The target was a DUF4844 domain-containing protein from Flavobacteriaceae.

Target sequence: MKKCDLFFTEKINQIALDFKEVALSNNPTDKKYQEKIAVGLARFSEIYLETDSEDLDRICSYIEEIMDIVALESSDGQLSSFRYGFEPK

Starting binder sequence: NPSYFPPSLPALFALLFANLAAREGVEIPGEIIFDPNAPSPGAAMNPEAREEFLELLRRIGISEEAAERVVSPEDVRALAREIRRRLAQ

Folding the sequences together gives this model.
């Protein structure tokens, strides 16, 4: 177990709770959910160099599970960009 | 293999409930309160939120027992998909 696992769990949970706010909003849209994905991924930027490829895969996988709960089909390419870093969309 | 930072079941269930309430056009209190020490997501909700959630499930033909057996993120996703299937009928 890595010492930053509690940090990762906290930030993933924040994405789920941000999705809850969108769901309860007056007009939930894919764009609003995708904005929450962007904010959530930015929270990992501070420790990005301390993550390995399996951690990045898991972060993306957990976000996809959260997307599935609200039937959001696409992250607008954000998960791919996060997973592979530099790679152009 | 670090699978130790999954999102918490209370956070996922709060999202599921918010999404169902929004789709049913039901207003819920601005706060969904979950007990992080509860033995299951169904037991984690405050009593009033729990009854509202179970009533919404009954309206679409999903038993209370189905919700009480949710013990994993996969169970939350499966329930979310079942809800979508019922609402599409």
């Amino acid at each position: 177990m890595k010492k930053c696992d509690l940090f990762f769990t906290e930030k993933i949970n924040q994405i789920a709770l941000d999705f809850k706010e969108v769901a309860l909003s007056n007009n939930p849209t894919d764009k609003k959910y995708q904005e929450k994905i962007a904010v959530g991924l930015a929270r990992f930027s501070e420790i990005y160099l301390e993550t390995d490829s399996e951690d990045l895969d898991r972060i993306c996988s957990y976000i996809e599970e959260i997307m599935d709960i609200v039937a959001l089909e696409s992250s607008d390419g954000q998960l791919s960009s996060f997973r592979y870093g530099f790679e152009p969309k | 293999n670090p699978s130790y930072f999954p999102p918490s079941l209370p956070a996922l269930f709060a999202l599921l409930f918010a999404n169902l309430a929004a789709r049913e056009g039901v207003e819920i209190p601005g706060e969904i309160i979950f007990d992080p020490n509860a033995p299951s997501p169904g037991a984690a909700m405050n009593p009033e939120a729990r009854e509202e959630f179970l009533e919404l499930l009954r309206r679409i033909g999903i038993s209370e027992e189905a919700a009480e057996r949710v013990v994993s993120p996969e169970d939350v996703r499966a329930l979310a998909r079942e809800i979508r299937r019922r609402l599409a009928q």

All structures and changes in binding described here were predicted by computer, not measured in the laboratory.

The first variant changed A to Y at position 80, in the binder's fourth helix, where the alanine rested against target I69. It ranked worse than the starting design, which remained the template, the best design so far and the basis of each new variant. The tyrosine still touched I69 and hydrogen-bonded to target E65, but binder V76 left I69, and binder R77 and R81 lost their salt bridges to target D68. The large ring probably found room at its neighbors' expense.

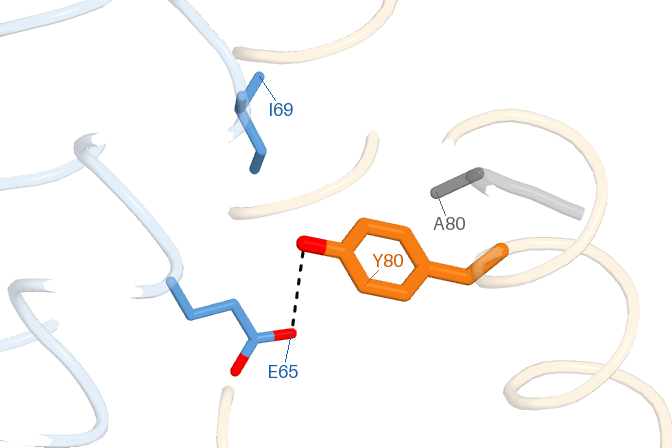
A to Y at position 80 beside target E65 and I69, with the old binder laid onto the new pose, the old side chain gray, the new one orange and target residues blue. The close-ups each come from a single predicted structure, whose polar contacts are dashed; the text counts only contacts that most of the models share.

The next variant combined A to D at position 14, in the first helix, with V to I at position 76, in the fourth. A14 had only grazed target K20, while V76 lay against target I69. The pair was predicted to be tolerated, with no clear gain, and was not kept. D14 formed a salt bridge with K20, and I76 preserved the contact with I69. Surface charge pairs often yield little because both partners must shed water, which may have applied here.

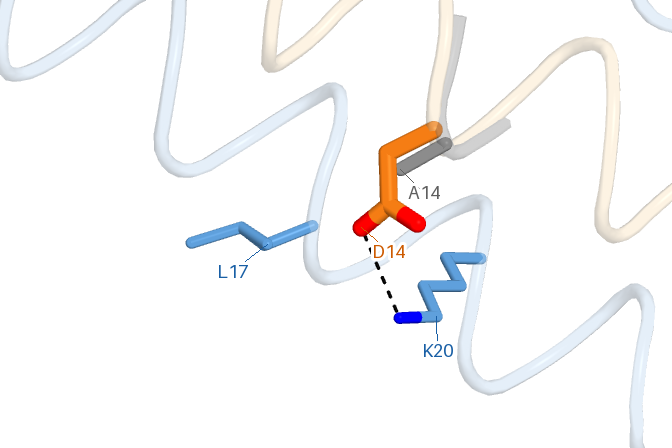
A to D at position 14, with target L17 and K20.

F to E at position 5 was tried with A to N at position 11. F5, in the binder's N-terminal loop, had nestled among target D5, F8, T9, R58, I59 and Y62, and A11, in the first helix, had touched target N13. The variant ranked about level with the template, which stayed. E5 merely brushed T9 and Y62, while N11 hydrogen-bonded to N13 and reached target L17. Binder P6 settled against target T9 and I12, and binder P7 against target I66, so the prolines or the asparagine may have made up for the missing ring.

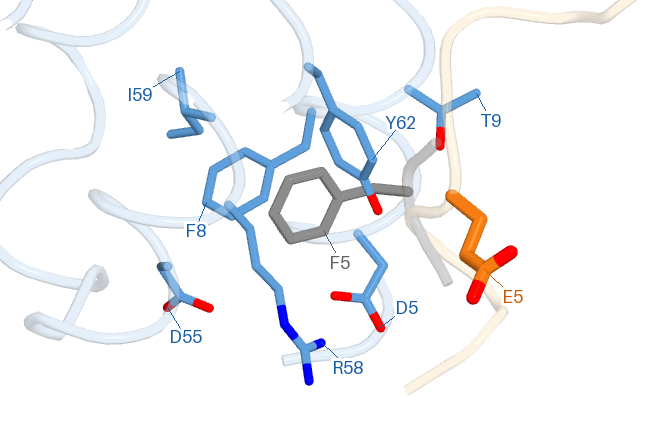
F to E at position 5, with target residues including F8, T9, I59 and Y62.

Another variant paired L to K at position 15 with R to L at position 81. L15, in the first helix, had sat among target F19, K20, I69 and V70, and R81, in the fourth, had formed a salt bridge with target D68. The combination was predicted to be severely damaging and was discarded. The binder could no longer be placed reliably on the target, so no new contacts could be read. Putting a charge into the largely hydrophobic site of L15 was a plausible cause, although this variant did not separate the two substitutions.

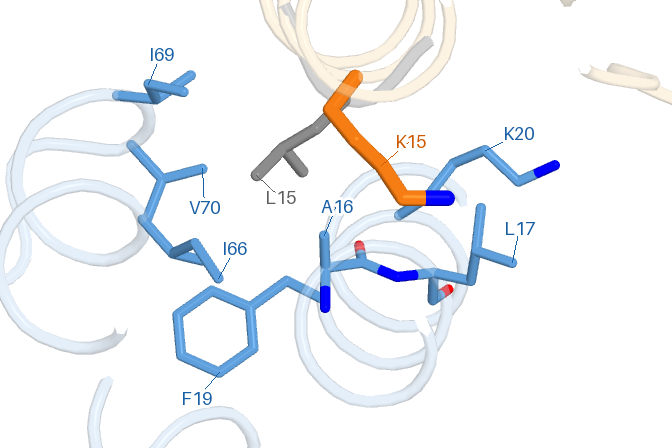
L to K at position 15, with the variant laid onto the earlier design's pose among target residues including F19, K20, I69 and V70.

A to I at position 80 again replaced the small side chain facing target I69. This substitution was predicted to impair binding. The isoleucine touched I69, but binder V76 no longer did, binder R77 moved its salt bridge from target D68 to E65, and binder R81 also let go of D68. Since an aromatic and a branched aliphatic residue had caused the same losses, bulk seemed the likely problem, and the alanine stayed.

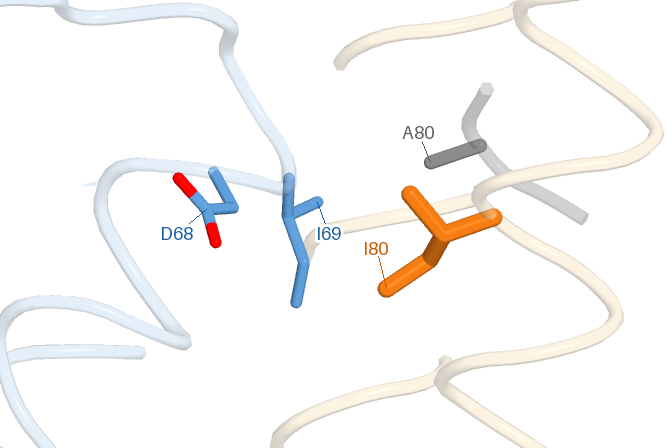
A to I at position 80, with target D68 and I69.

S to N at position 3 came with A to E at position 18. S3, in the N-terminal loop, had skimmed target R58 and Y62, and A18, in the first helix, had leaned on target K20 and L24. The result was expected to be a weaker binder and was set aside. N3 only grazed R58, and E18 touched K20 and L24 without forming a salt bridge. An unpaired carboxylate beside a leucine could have been costly, though a share for position 3 could not be excluded.

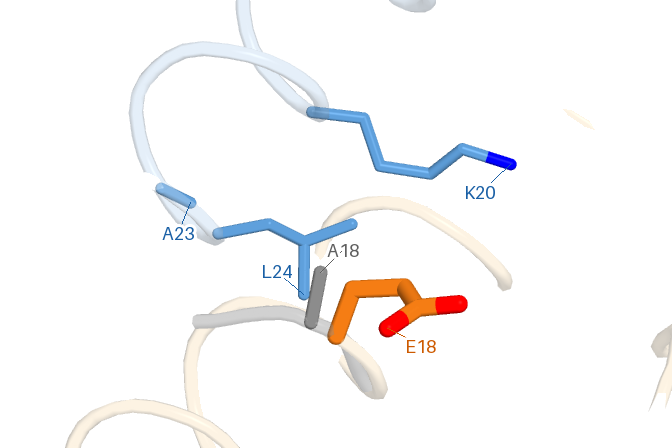
A to E at position 18, with target K20, A23 and L24.

L to Q at position 12 altered a first-helix residue that lay against target I69. The variant ranked worse, so the leucine was retained. Glutamine still reached I69, but the backbone hydrogen bond between binder F5 and target T9 disappeared, and binder R77 traded its salt bridge to target D68 for one to E65. A polar amide was presumably a poorer partner than leucine for the hydrocarbon side chain of I69.

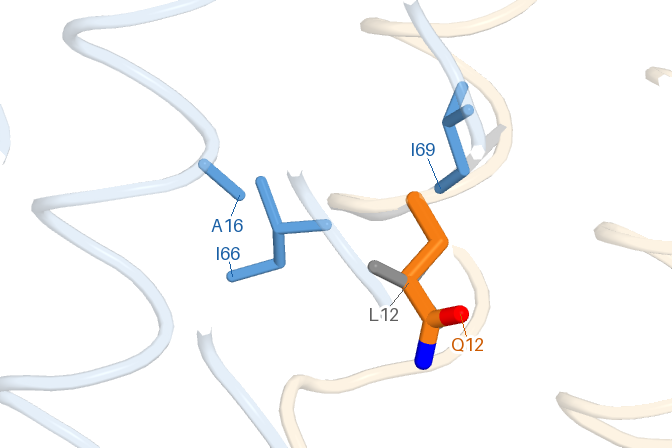
L to Q at position 12, with target A16, I66 and I69.

F to R at position 5, made alone, replaced the ring lodged among target F8, T9, I59, Y62 and their neighbors. Predicted binding was essentially unchanged, and the template stood. The arginine lay along Y62 and formed a salt bridge with target E65, while binder P6 gained contact with target T9 and I12, and binder P7 with E65. The loop apparently had more than one workable way of meeting this surface.

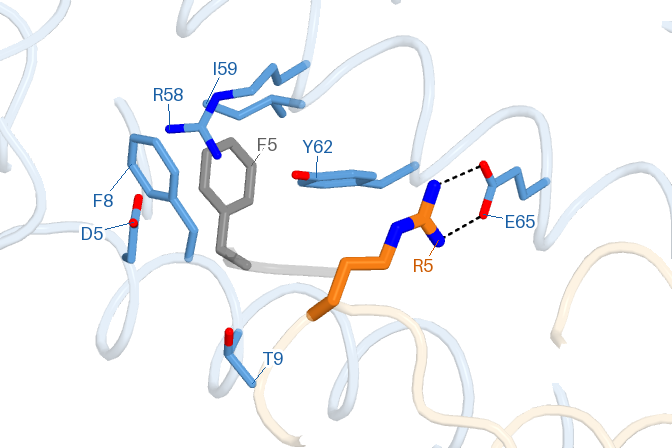
F to R at position 5, with target residues including F8, T9, Y62 and E65.

F to D at position 5 was then combined with A to V at position 14, replacing the same ring and the alanine at the fringe of target K20. Together they were predicted to be damaging, and neither was kept. The aspartate made no lasting contact, the valine rested on K20, and binder P6 and P7 gained the same contacts as in the variant with glutamate at position 5. The prolines may not have fully offset the lost ring this time, but the contacts did not show which substitution was responsible.

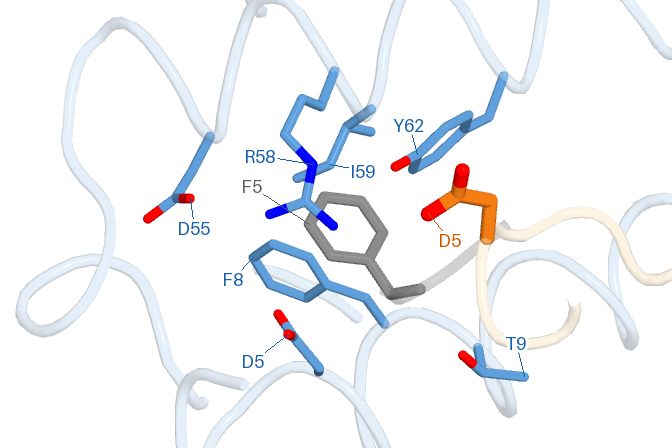
F to D at position 5, with target residues including D5, F8, D55 and Y62.

A to I at position 11 enlarged a first-helix side chain that had touched only target N13. The substitution was predicted to improve binding, and this variant became the template. I11 kept the contact with N13 and extended to target L17, and a backbone hydrogen bond appeared between binder N1 and target R58. The isoleucine probably covered nonpolar surface that alanine was too short to reach.

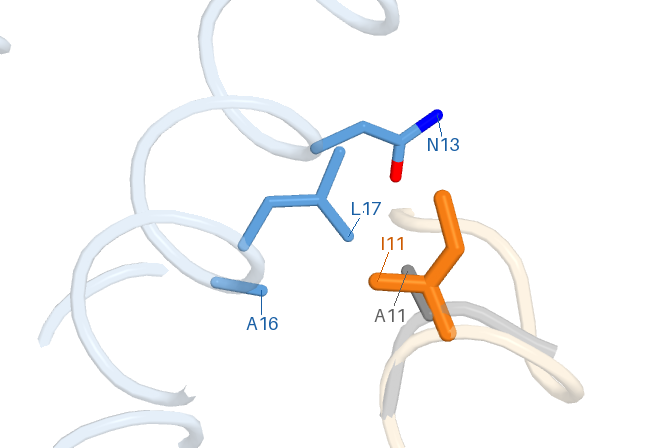
A to I at position 11, with target N13, A16 and L17.

On this template, S to L at position 3 was joined by I to Q at position 11. S3 had faintly touched target Y62, and I11 had spanned target N13 and L17. The variant ranked worse and was dropped. L3 only brushed target R58, Q11 still met N13 and L17, and binder F5 lost its backbone hydrogen bond with target T9. A preference of L17 for a nonpolar partner would fit this result, although the effect of L3 was not isolated.

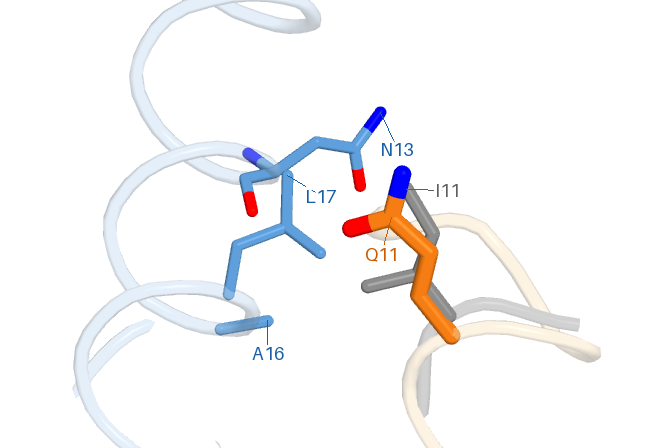
I to Q at position 11, with target N13, A16 and L17.

R to Y at position 81 replaced an arginine that had paired with target D68. It was predicted to be tolerated but brought no advantage, so the template was unchanged. The tyrosine found no stable partner, binder R84 also lost its salt bridge to D68, and binder A80 drew away from target I69. These charge pairs therefore seemed dispensable, which pointed toward the lysine at position 15 as the likelier source of the earlier severe loss.

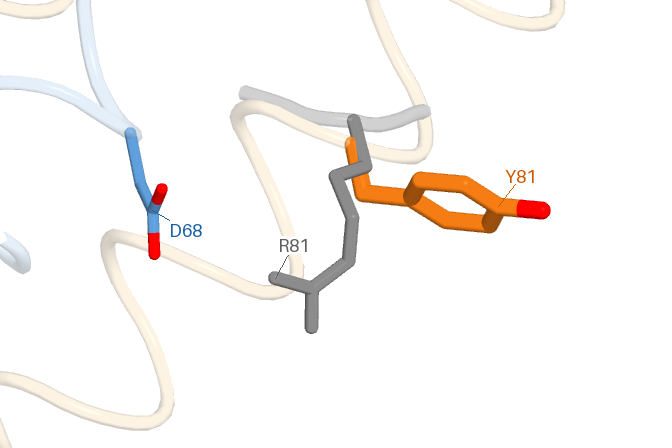
R to Y at position 81, with target D68.

A to R at position 14 and A to S at position 18 changed successive turns of the first helix. A14 had scarcely reached target K20, whereas A18 had contacted target K20 and L24. The variant ranked about the same as the template and was not adopted. R14 remained at the edge of K20, and S18 kept both of the alanine's partners. Position 14 was probably open enough for a long side chain, and serine small enough to stand in at position 18.

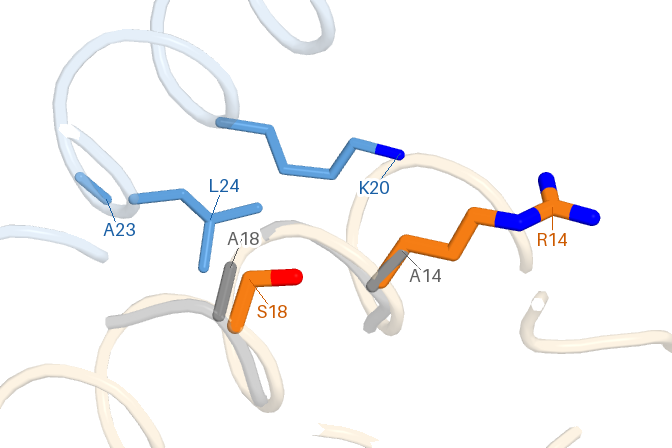
A to S at position 18 and A to R at position 14, with target K20, A23 and L24.

G to F at position 42, in a loop, was made together with E to Q at position 52, in the second helix. Neither original residue had any consistent contact with the target. The pair was predicted to be advantageous and joined I11 in a new template. F42 and Q52 made no such contact either. Elsewhere, binder A14 and I28 closed on target K20 and L24, respectively, while binder A18 left K20 and binder N1 and Y4 parted from target R58. An indirect effect on the binder's fold was possible, but the contacts neither explained the gain nor assigned it to one substitution.

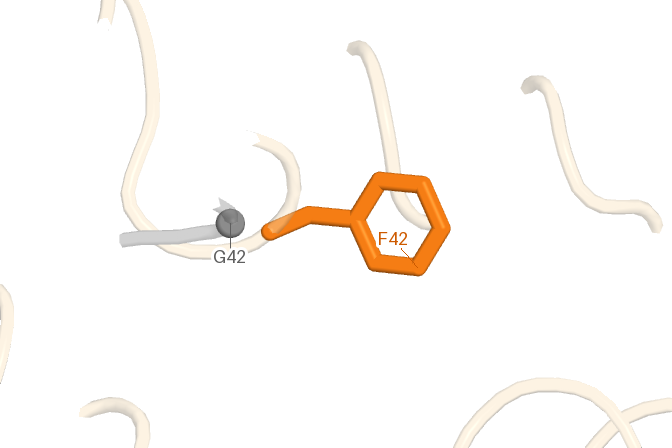
G to F at position 42, with no target residue near enough to be drawn.

P to F at position 7 was paired with A to Y at position 18. P7, in the N-terminal loop, had rested on target I12 and Y62, and A18 on target L24. This variant was expected to be a weaker binder and was not carried forward. Both rings did touch more of the target, F7 adding A16, E65 and I66, and Y18 adding K20 and A23, but binder I28 lost its hold on L24. Either a loop loosened by the loss of proline or crowding near L24 could have outweighed the wider contact.

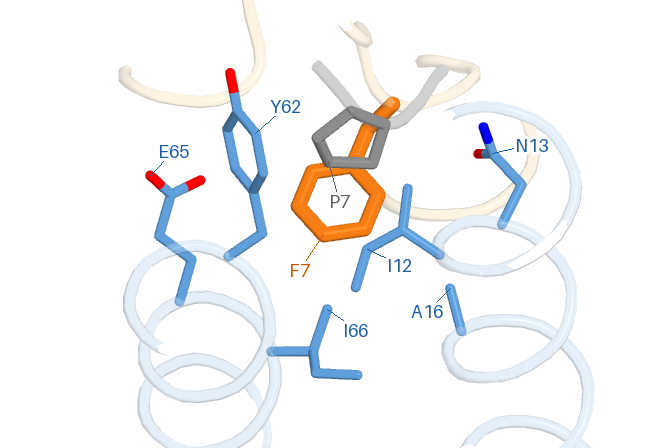
P to F at position 7, with target residues including I12, A16, Y62 and I66.

P to D at position 10 changed a residue near the start of the first helix that had no regular partner on the target. The substitution was predicted to be neutral, and the proline stayed. The aspartate likewise remained clear of the target, although binder N19 gained a hydrogen bond to the backbone of target I69. Both proline and aspartate suit the first turn of a helix, which may be why the exchange mattered little.

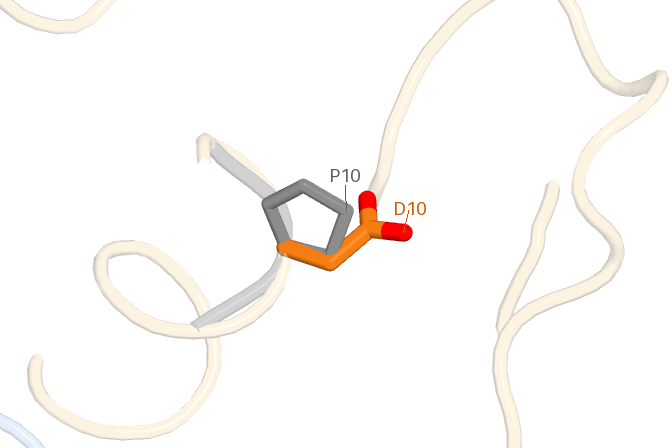
P to D at position 10, with no target residue near enough to be drawn.

N to F at position 1 accompanied L to Y at position 16. In this template N1 had no persistent target contact, and L16, in the first helix, only grazed target I69. The variant ranked far worse and was discarded. F1 stayed off the target, while Y16 pressed against I69. Binder V76 and A80 both lost contact with I69, and binder R77 lost its salt bridge to target D68. The tyrosine may have displaced the fourth helix from the target, a loss that new hydrogen bonds from binder S8 and N19 apparently did not repay, but F1 could also have contributed.

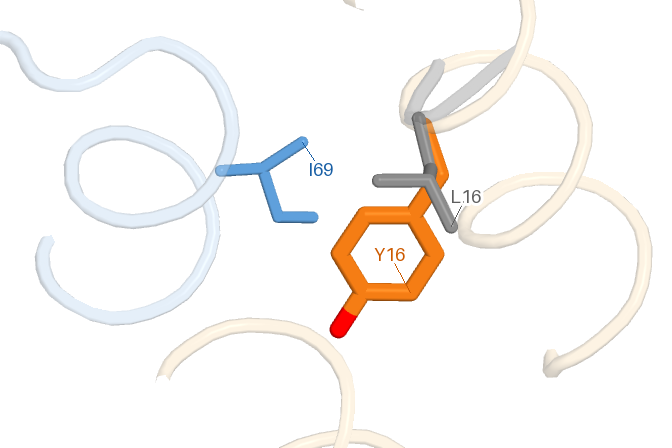
L to Y at position 16, with target I69.

F to Y at position 5 added a hydroxyl to the ring that sat among target D5, F8, T9, D55, R58, I59 and Y62. It was predicted to leave binding about the same, and the template kept its phenylalanine. The tyrosine held nearly the same site, reached target I12 and hydrogen-bonded to the backbone of D55. That bond may have done little more than replace the hydroxyl's bonds to water.

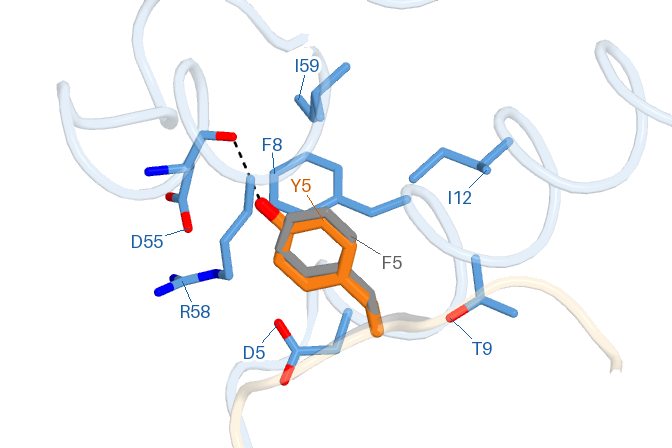
F to Y at position 5, with target residues including F8, T9, I12 and D55.

The best design overall carried A to I at position 11, G to F at position 42 and E to Q at position 52. It ranked far better than the starting design, and its interface was predicted with confidence.

Final binder sequence: NPSYFPPSLPILFALLFANLAAREGVEIPGEIIFDPNAPSPFAAMNPEAREQFLELLRRIGISEEAAERVVSPEDVRALAREIRRRLAQ

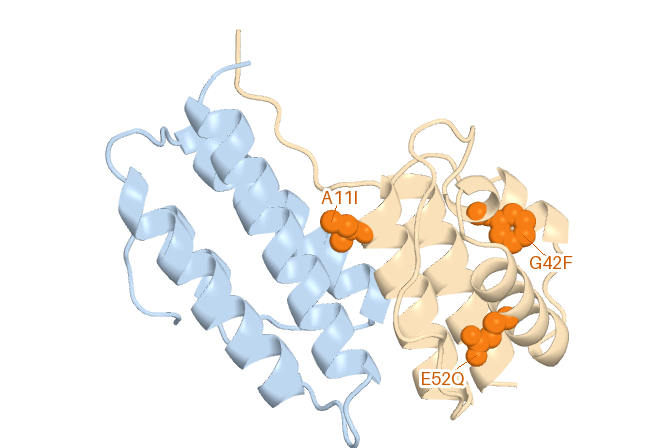
The whole final complex, with the target pale blue, the binder pale orange and the side chains that differ from the start shown as orange spheres.

Taken together, the predictions favored a binder that covered the target's hydrophobic helical surface with well-fitted aliphatic side chains. In the binder's first helix, this meant isoleucine at position 11 against target N13, A16 and L17, leucine at 12 against target I69, and probably leucine at 15 among target F19, K20, I69 and V70. Variants with glutamine at 11 or 12, or lysine at 15, ranked below their templates, although only the change at 12 was tested alone. Away from the interface, binder F42 and Q52 were favored as a pair, for reasons that remained unclear.

The predictions also favored restraint in size. Binder position 80 did best as alanine, sharing target I69 with binder V76. On the less direct evidence of paired substitutions, position 16 was best left as leucine, 18 as a small residue and 7 as proline. Binder position 5 made broad contact yet accepted phenylalanine, tyrosine or arginine. Binder R77, R81 and R84 complemented target D68, but the salt bridge from R81 could be given up. The things to avoid were polar groups on the hydrophobic patch and extra bulk around target I69, even when that bulk brought new contacts of its own.